# Fitting an antibody to a strand-rich site on an FxLYD domain

An arginine projects its positive charge from a β-strand of the target, an FxLYD domain-containing protein from Nitrosotalea, possibly represented here by just one domain. The binder is an antibody Fv. All structures and binding effects below are computed predictions, not measurements.

Target: MPTFSFSNMTCTEGVGNVLLTGQFNNNDTFYSVIFLKMLIQDKNGNDLATGYGNISDIKPHESKIFHAITRFSGSFSSCTVQVDNVIPK

Starting design: VH: EVQLVESGGGLVQPGGSLRLSCAASGFSVDDLAMHWVRQAPGKGLEWVASILPLAGATYYADSVKGRFTISADTSKNTAYLQMNSLRAEDTAVYYCARFPPPGMPNDPSYWGQGTLVTVSS VL: DIQMTQSPSSLSASVGDRVTITCRASQSIGGYLAWYQQKPGKAPKLLIYSASTLQSGVPSRFSGSRSGTDFTLTISSLQPEDFATYYCQQQMIFSPYTFGQGTKVEIK

The predicted pose of the binder on its target:
């Protein structure tokens, strides 16, 4: 079982922004903050934009809805997220 | 230029209702969160409600949950605060505001000028 | 919820003084903190965002810093227009936004 997992992720284009919404699943200890890095890429895997999000006060075996956002306009192929850093409780 | 203009404040009796409006210009309400923050006379700032229209998500302070409803109309680029079952302690200047998500440099916070709501018998 | 404890609640100072205001977050908020100035009858005005980044048009005498969950606003040489109330605000994405209770800076 992965320490952290993401599910139900959706990227939505706004005016000059891309919003990533998803569910974060904590299969580890209590964290005060989970810092998230969002990445927008083209079909060749080149980075187009970097975005950010976070999750606060996530208990062991808890799931929370999260959002990450970046300023971006134009075409992209993928919109992904990963854990950038964590702060234990 | 970013502008937020509140309207709809006034005098209302306890138990009454008001709808506040926040007309935005210089950005779209549907791609960032919009907020209502209030300040009672002589008191500090208190967050009231937030909406993220692109995700369809709303958030409320415990003091207003069940009584207030935040909404947005993207076609009018306007956010709203429907206030029901008003109480004397809801008396405040109500600001609408835009606070950027974390990690968005050069995307500062913006505030309207405020609209006064007075709840009094 | 994240509580912001701001100190002092008020202070008296003279023009030219160095003024320091602190906020402590009840848990880590990273650098997601803003500082505002508010004058009577006016909306809050953003001074600093992301803990230490000065908003465009704000004088360089204002600065912000972070150490863990402790955040500091410093006015290096107080000017007559700086007499106001100052608030910190934590800005975690899509969490309830919370403010410090404010610090009133008054003329000595």
């Amino acid at each position: 079982m992965p320490t952290f997992s993401f599910s139900n992720m959706t990227c939505t284009e706004g005016v000059g922004n891309v919003l990533l919404t998803g569910q974060f699943n904590n299969n580890d200890t209590f964290y005060s903050v989970i810092f998230l890095k969002m990445l927008i890429q083209d079909k060749n895997g080149n980075d187009l934009a970097t975005g950010y999000g976070n999750i606060s006060d996530i208990k062991p075996h808890e799931s929370k809805i999260f959002h990450a956002i970046t300023r971006f306009s134009g075409s992209f192929s993928s919109c992904t997220v990963q854990v950038d850093n964590v702060i234990p409780k | 230029e970013v502008q937020l203009v509140e309207s709809g404040g006034g005098l209302v009796q306890p138990g009454g209702s008001l709808r506040l409006s926040c007309a935005a210009s210089g950005f779209s309400v549907d791609d960032l969160a919009m907020h209502w923050v209030r300040q009672a006379p002589g008191k500090g700032l208190e967050w009231v409600a937030s909406i993220l229209p692109l995700a369809g998500a709303t958030y409320y302070a415990d003091s207003v949950k069940g009584r207030f409803t935040i909404s947005a109309d993207t076609s009018k680029n306007t956010a709203y605060l429907q206030m029901n079952s008003l109480r004397a302690e809801d008396t405040a200047v109500y600001y609408c505001a835009r606070f950027p998500p974390p990690g968005m440099p050069n995307d500062p916070s913006y505030w309207g000028q405020g609209t006064l709501v007075t709840v009094s018998s | 919820d994240i509580q912001m404890t701001q100190s002092p609640s008020s202070l008296s100072a003279s023009v030219g003084d160095r003024v320091t205001i602190t906020c402590r977050a009840s848990q880590s908020i990273g650098g997601y903190l803003a500082w505002y100035q508010q004058k009577p009858g006016k909306a809050p005005k953003l001074l600093i965002y992301s803990a230490s980044t000065l908003q465009s048009g704000v004088p360089s005498r204002f600065s912000g810093s972070r150490s863990g969950t402790d955040f500091t606003l410093t006015i290096s040489s107080l000017q007559p227009e700086d007499f106001a109330t100052y608030y910190c605000q934590q800005q975690m994405i899509f969490s309830p936004y919370t403010f410090g209770q404010g610090t009133k800076v008054e003329i000595k």

Numbering runs sequentially along each chain. Binder residues are marked HC (heavy chain) or LC (light chain), and unmarked residues belong to the target. Each mutant is made from, and compared with, the best design so far.

## 1. CDR-H1 and CDR-H3

What follows from combining HC Asp31→Asn, HC Gly103→Leu and HC Asp107→Ala?

Predicted affinity falls. Beforehand, HC Asp31 hydrogen-bonds to Asn17 and the Val15 backbone, HC Gly103 grazes Tyr52, and HC Asp107 forms a salt bridge with Arg71. Alanine cannot supply that charge, but the mutant has no reliable pose and the mutations' effects cannot be separated.

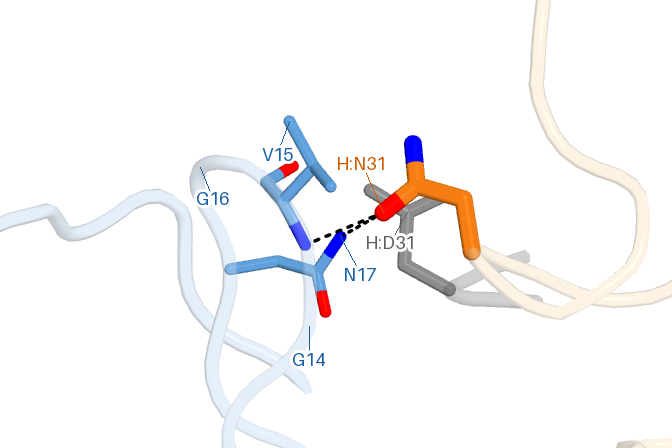
HC Asp31→Asn near Gly14, Val15, Gly16 and Asn17, with the old side chain gray, the new orange and the target blue. Each close-up shows one of several predicted models, with close polar atoms joined by dashes; the discussion ignores those that don't recur across predictions.

## 2. CDR-H2

How does HC Leu52→Gly fare alone?

It is computed to be unfavorable. The leucine rests against Leu19 and His67. Glycine offers no side chain and loosens the backbone, which may be why no dependable pose emerges.

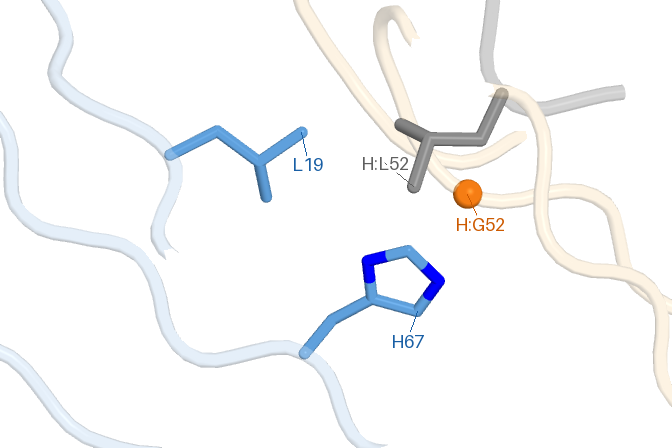
HC Leu52→Gly beside Leu19 and His67.

## 3. CDR-H1 and CDR-L1

What about HC Ser28→Arg, HC Asp30→Ile and LC Gly30→Glu together?

The modelled interaction gets weaker. Originally HC Ser28 touches Val15, LC Gly30 brushes Phe35, and HC Asp30 has no stable partner. Large charged side chains may suit those nonpolar neighbors poorly, though the pose is too uncertain to tell.

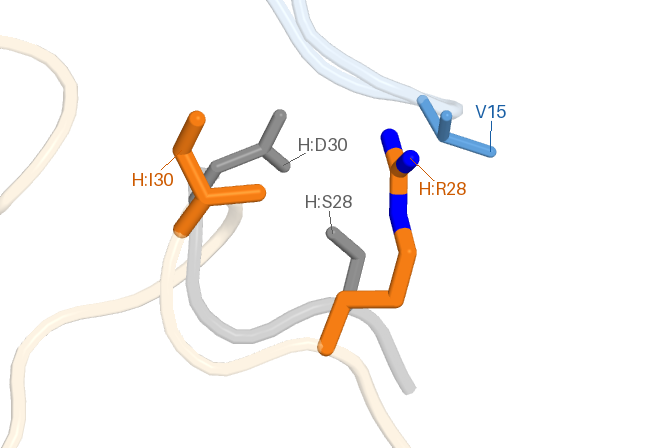
HC Ser28→Arg and HC Asp30→Ile, with Val15.

## 4. CDR-H3

What do HC Pro102→Tyr and HC Met104→Phe do as a pair?

They are expected to enhance affinity, and both are kept. HC Tyr102 packs against Tyr52, which the proline only skims. HC Phe104 retains methionine's contacts with Ile69 and Arg71 and adds Thr70. Elsewhere, HC Asp31 trades packing on Gly14 and Val15 for a salt bridge to Arg71. Broad rings plausibly cover these strands better, though neither is tested alone.

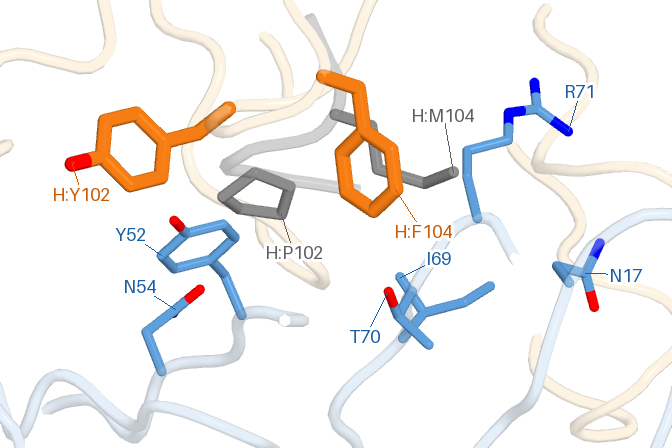
HC Pro102→Tyr and HC Met104→Phe near Tyr52, Ile69, Thr70 and Arg71.

## 5. Across the heavy-chain loops

Where do HC Asp31→Pro, HC Leu54→Tyr and HC Phe104→Trp lead?

Predicted affinity falls sharply, and no convincing pose remains. Proline removes the charge that pairs with Arg71 and could disturb the backbone hydrogen bond to Asn17. The larger rings may crowd Thr12 and Leu19 at HC 54, or Ile69 through Arg71 at HC 104. Any of these could be responsible.

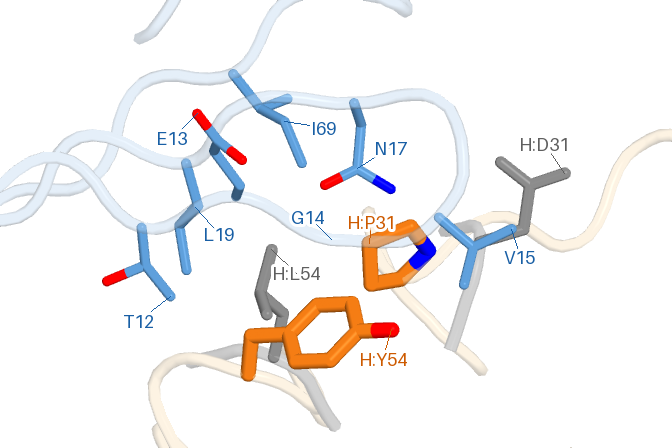
HC Leu54→Tyr and HC Asp31→Pro near Thr12, Gly14, Asn17 and Leu19.

## 6. CDR-H1 and CDR-H3

What is the effect of HC Leu32→Phe with HC Asp107→Gly?

The pair is computed to be strongly unfavorable. HC Leu32 packs against Ile69, where a rigid ring may fit less well, and glycine forfeits HC Asp107's salt bridge to Arg71. Without a trustworthy pose, both remain suspects.

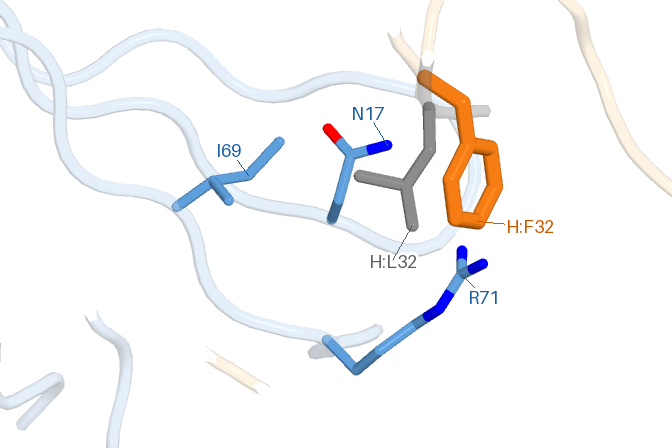
HC Leu32→Phe, overlaid on the earlier design's pose, with Asn17, Ile69 and Arg71.

## 7. CDR-H2

How does the design respond to HC Ala55→Trp?

The mutation is expected to reduce affinity. Tryptophan keeps alanine's contacts with Leu19 and His67 and reaches Ile69. However, HC Leu54 loses Gly14, LC Met92 loses Asn54, and LC Phe94 exchanges Ile69 for Gly53. The bulky ring seems to win contact at its neighbors' expense.

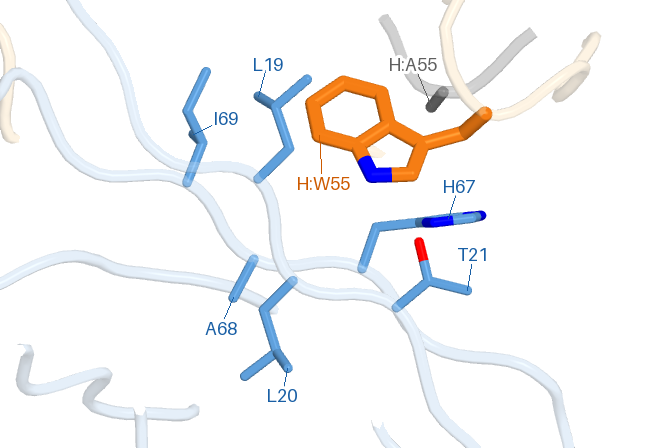
HC Ala55→Trp near Leu19, His67 and Ile69.

## 8. CDR-H1

What does HC Ala33→Ser do?

Predicted affinity rises, so the serine stays. Neither residue touches the target consistently, and HC Asp31 even loses its backbone hydrogen bond to Asn17. The contacts do not explain the gain.

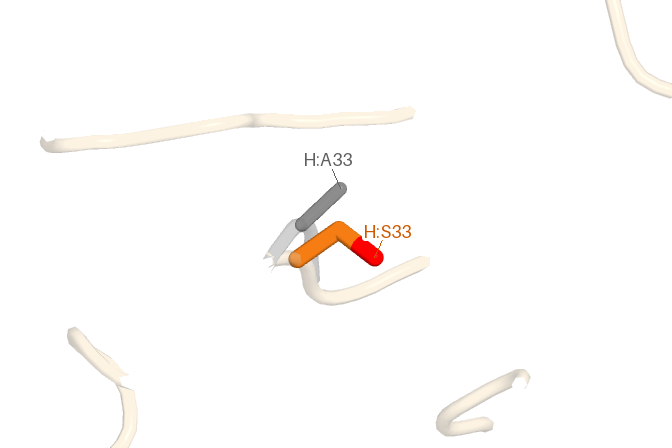
HC Ala33→Ser, with no target residue close enough to draw.

## 9. CDR-H3 and CDR-L3

What happens with HC Pro101→Ile, LC Met92→Phe and LC Phe94→Asp?

The modelled interaction gets stronger, and all three carry forward. HC Ile101 packs against Ile69 and Arg71, where proline has no lasting contact at this stage. LC Phe92 adds Val33 to methionine's Phe35 and Asn54. LC Asp94 swaps packing on Leu19 and His67 through Ile69 for a hydrogen bond to the Ser56 backbone. HC Tyr59 also gains a hydrogen bond to His67. The benefit belongs to the set.

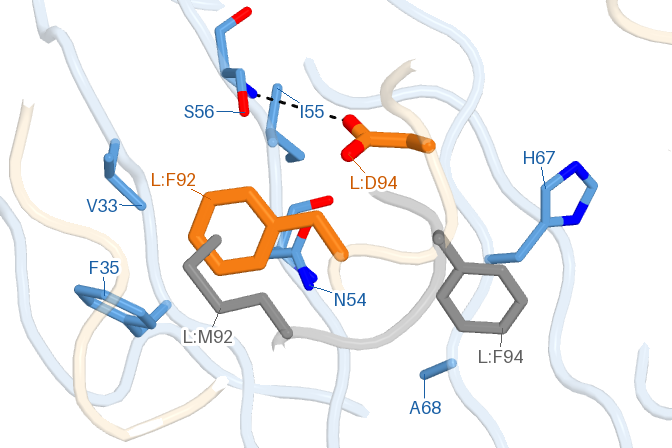
LC Phe94→Asp and LC Met92→Phe near Val33, Phe35, Asn54, Ser56 and His67.

## 10. CDR-H1 and CDR-H2

How do the conservative mutations HC Asp31→Glu and HC Leu54→Val fare?

They are expected to reduce affinity greatly. HC Asp31 now only grazes Val15 and Asn17, while HC Leu54 contacts Thr12. One side chain lengthens and the other shortens, so reach may matter, but there is no credible pose to check.

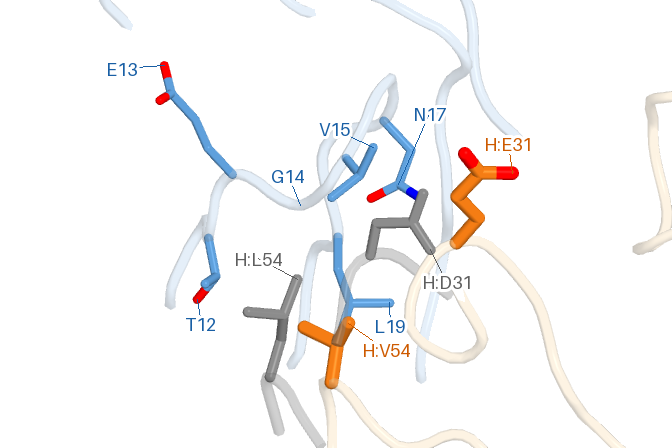
HC Asp31→Glu and HC Leu54→Val near Thr12, Val15, Asn17 and Leu19.

## 11. CDR-H1, CDR-H2 and CDR-L3

What results from HC Leu32→Tyr, HC Leu54→Thr and LC Phe92→Tyr?

The modelled interaction gets much weaker, leaving the pose unresolved. The original side chains pack against Ile69, Thr12 and the Val33–Phe35–Asn54 patch, respectively. Each replacement brings a hydroxyl, which can be costly to bury without a partner, but none can be singled out here.

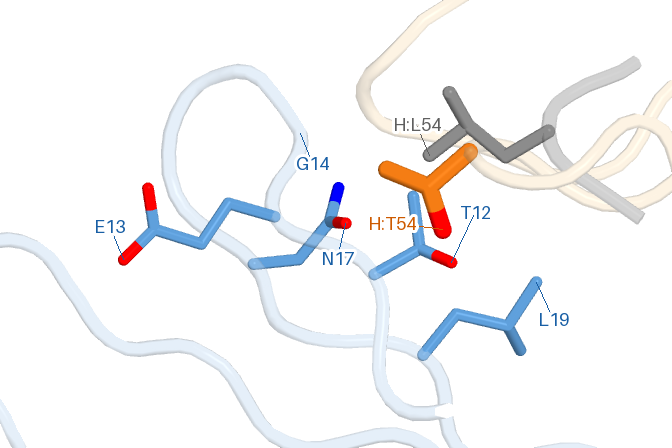
HC Leu54→Thr near Thr12, Gly14 and Leu19.

## 12. CDR-L3

What does reverting LC Phe92→Met do?

Predicted affinity is essentially unchanged, and the best design so far keeps phenylalanine. Methionine covers the same Val33, Phe35 and Asn54, while LC Asp94 moves its hydrogen bond from the backbone of Ser56 to that of His67. The ring appears dispensable, suggesting that mutant 9 owes its gain mainly to its other mutations.

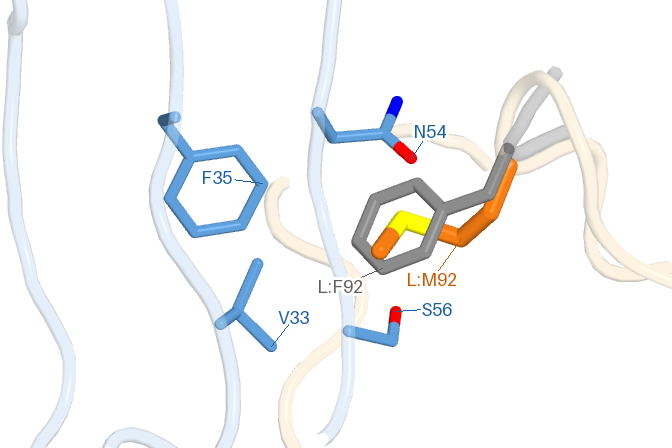
LC Phe92→Met among Val33, Phe35, Asn54 and Ser56.

## 13. CDR-L3

And LC Phe92→Tyr on its own?

It is computed to be highly unfavorable. The pose shifts: tyrosine keeps Phe35 but loses Val33, and a backbone hydrogen bond replaces its packing on Asn54. HC Ile101 also loses Arg71. Since phenylalanine and methionine both fit, the hydroxyl is the likely problem, and it could suffice to explain mutant 11.

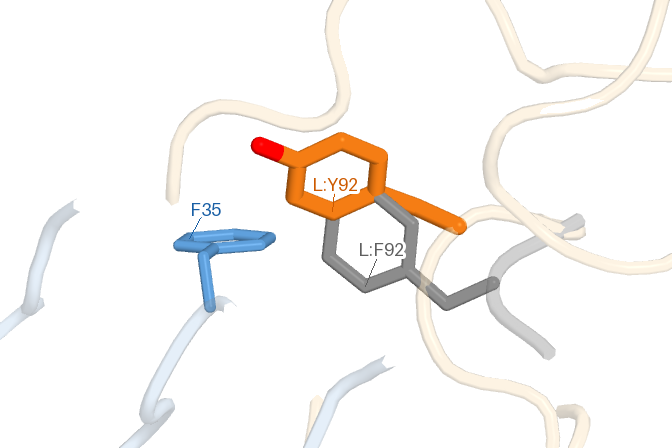
LC Phe92→Tyr beside Phe35, with the earlier binder overlaid on the mutant's pose.

## 14. CDR-H1 and CDR-L1

What comes of pairing HC Leu32→Phe with LC Ile29→Leu?

Predicted affinity falls steeply. HC Phe32 lies against Arg71 instead of Ile69, and LC Leu29 loses isoleucine's faint contact with Phe35. HC Ile101 parts from Arg71, and HC Tyr59 from His67. A poorly fitting ring at HC 32 would agree with mutants 6 and 11, although that change is never isolated.

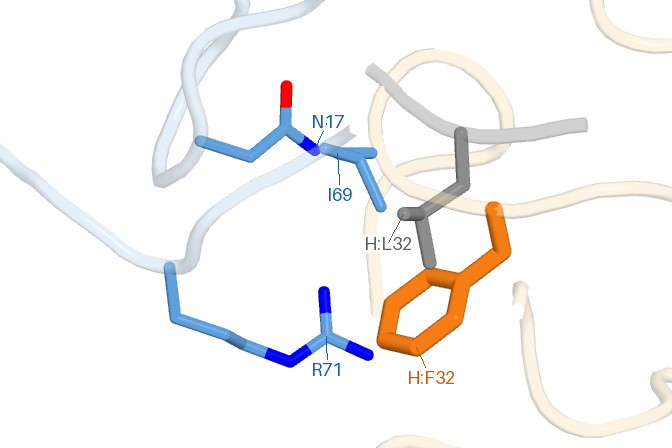
HC Leu32→Phe with Asn17, Ile69 and Arg71.

## 15. CDR-H2

What is the outcome of HC Tyr59→Pro?

A large reduction in affinity is expected, and no firm pose is found. Proline cannot reproduce tyrosine's hydrogen bond to His67 and may also distort the antibody's backbone.

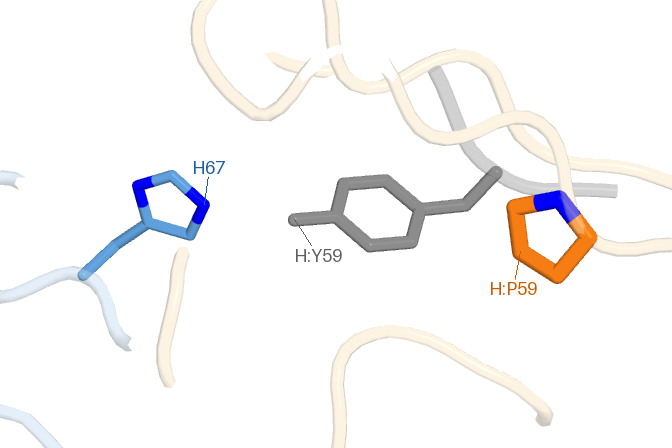
HC Tyr59→Pro beside His67.

## 16. CDR-H1

What does the extra methyl group of HC Val29→Ile do?

It is computed to be favorable and is retained. Neither side chain holds a target contact, but HC Ser28 regains Val15 and HC Leu54 regains Leu19, while LC Ile93 loses His67. Isoleucine may act indirectly, by adjusting how the loops sit.

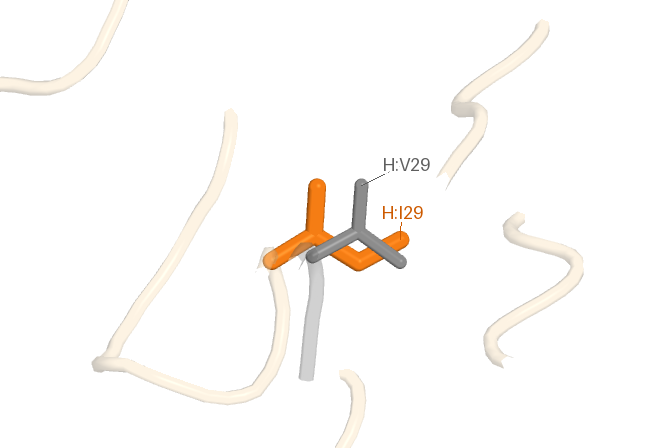
HC Val29→Ile, with no target residue near enough to show.

## What the target wants

The best design overall is mutant 16, which accumulates the mutations of mutants 4, 8 and 9. Its predicted affinity is far above the starting design's, and its interface is modelled with confidence.

Final design: VH: EVQLVESGGGLVQPGGSLRLSCAASGFSIDDLSMHWVRQAPGKGLEWVASILPLAGATYYADSVKGRFTISADTSKNTAYLQMNSLRAEDTAVYYCARFPIYGFPNDPSYWGQGTLVTVSS VL: DIQMTQSPSSLSASVGDRVTITCRASQSIGGYLAWYQQKPGKAPKLLIYSASTLQSGVPSRFSGSRSGTDFTLTISSLQPEDFATYYCQQQFIDSPYTFGQGTKVEIK

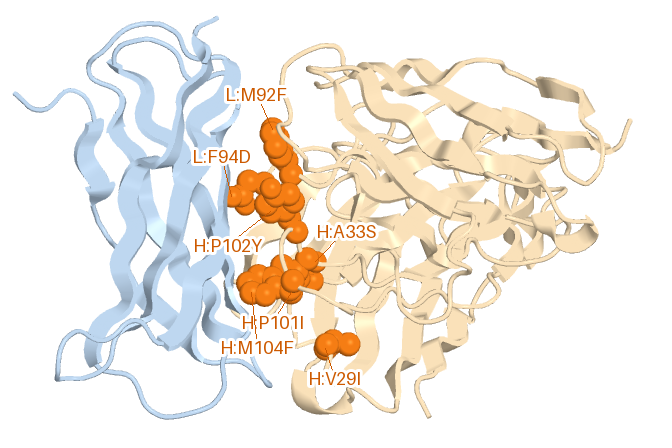
The final complex, with the target pale blue, the binder pale orange and side chains differing from the start as orange spheres.

The predictions favor hydrophobic cover for Tyr52 and Ile69 through Arg71, supplied by HC Leu32, HC Ile101 and aromatics at HC 102 and HC 104, with HC Asp107 countering Arg71's charge. Around His67 they favor HC Leu52 for packing and HC Tyr59 and LC Asp94 for hydrogen bonds. The Val33–Phe35 patch suits phenylalanine or methionine at LC 92. HC Asp31 and HC Leu54 hold the stretch from Thr12 to Leu19, and HC Ile29 and HC Ser33 help without steady target contact.

The predictions disfavor glycine at HC 52, tryptophan at HC 55, proline at HC 59 and tyrosine at LC 92. More tentatively, since these changes occur only in combinations, they argue against aromatics at HC 32 and against replacing HC Asp31, HC Leu54 or HC Asp107.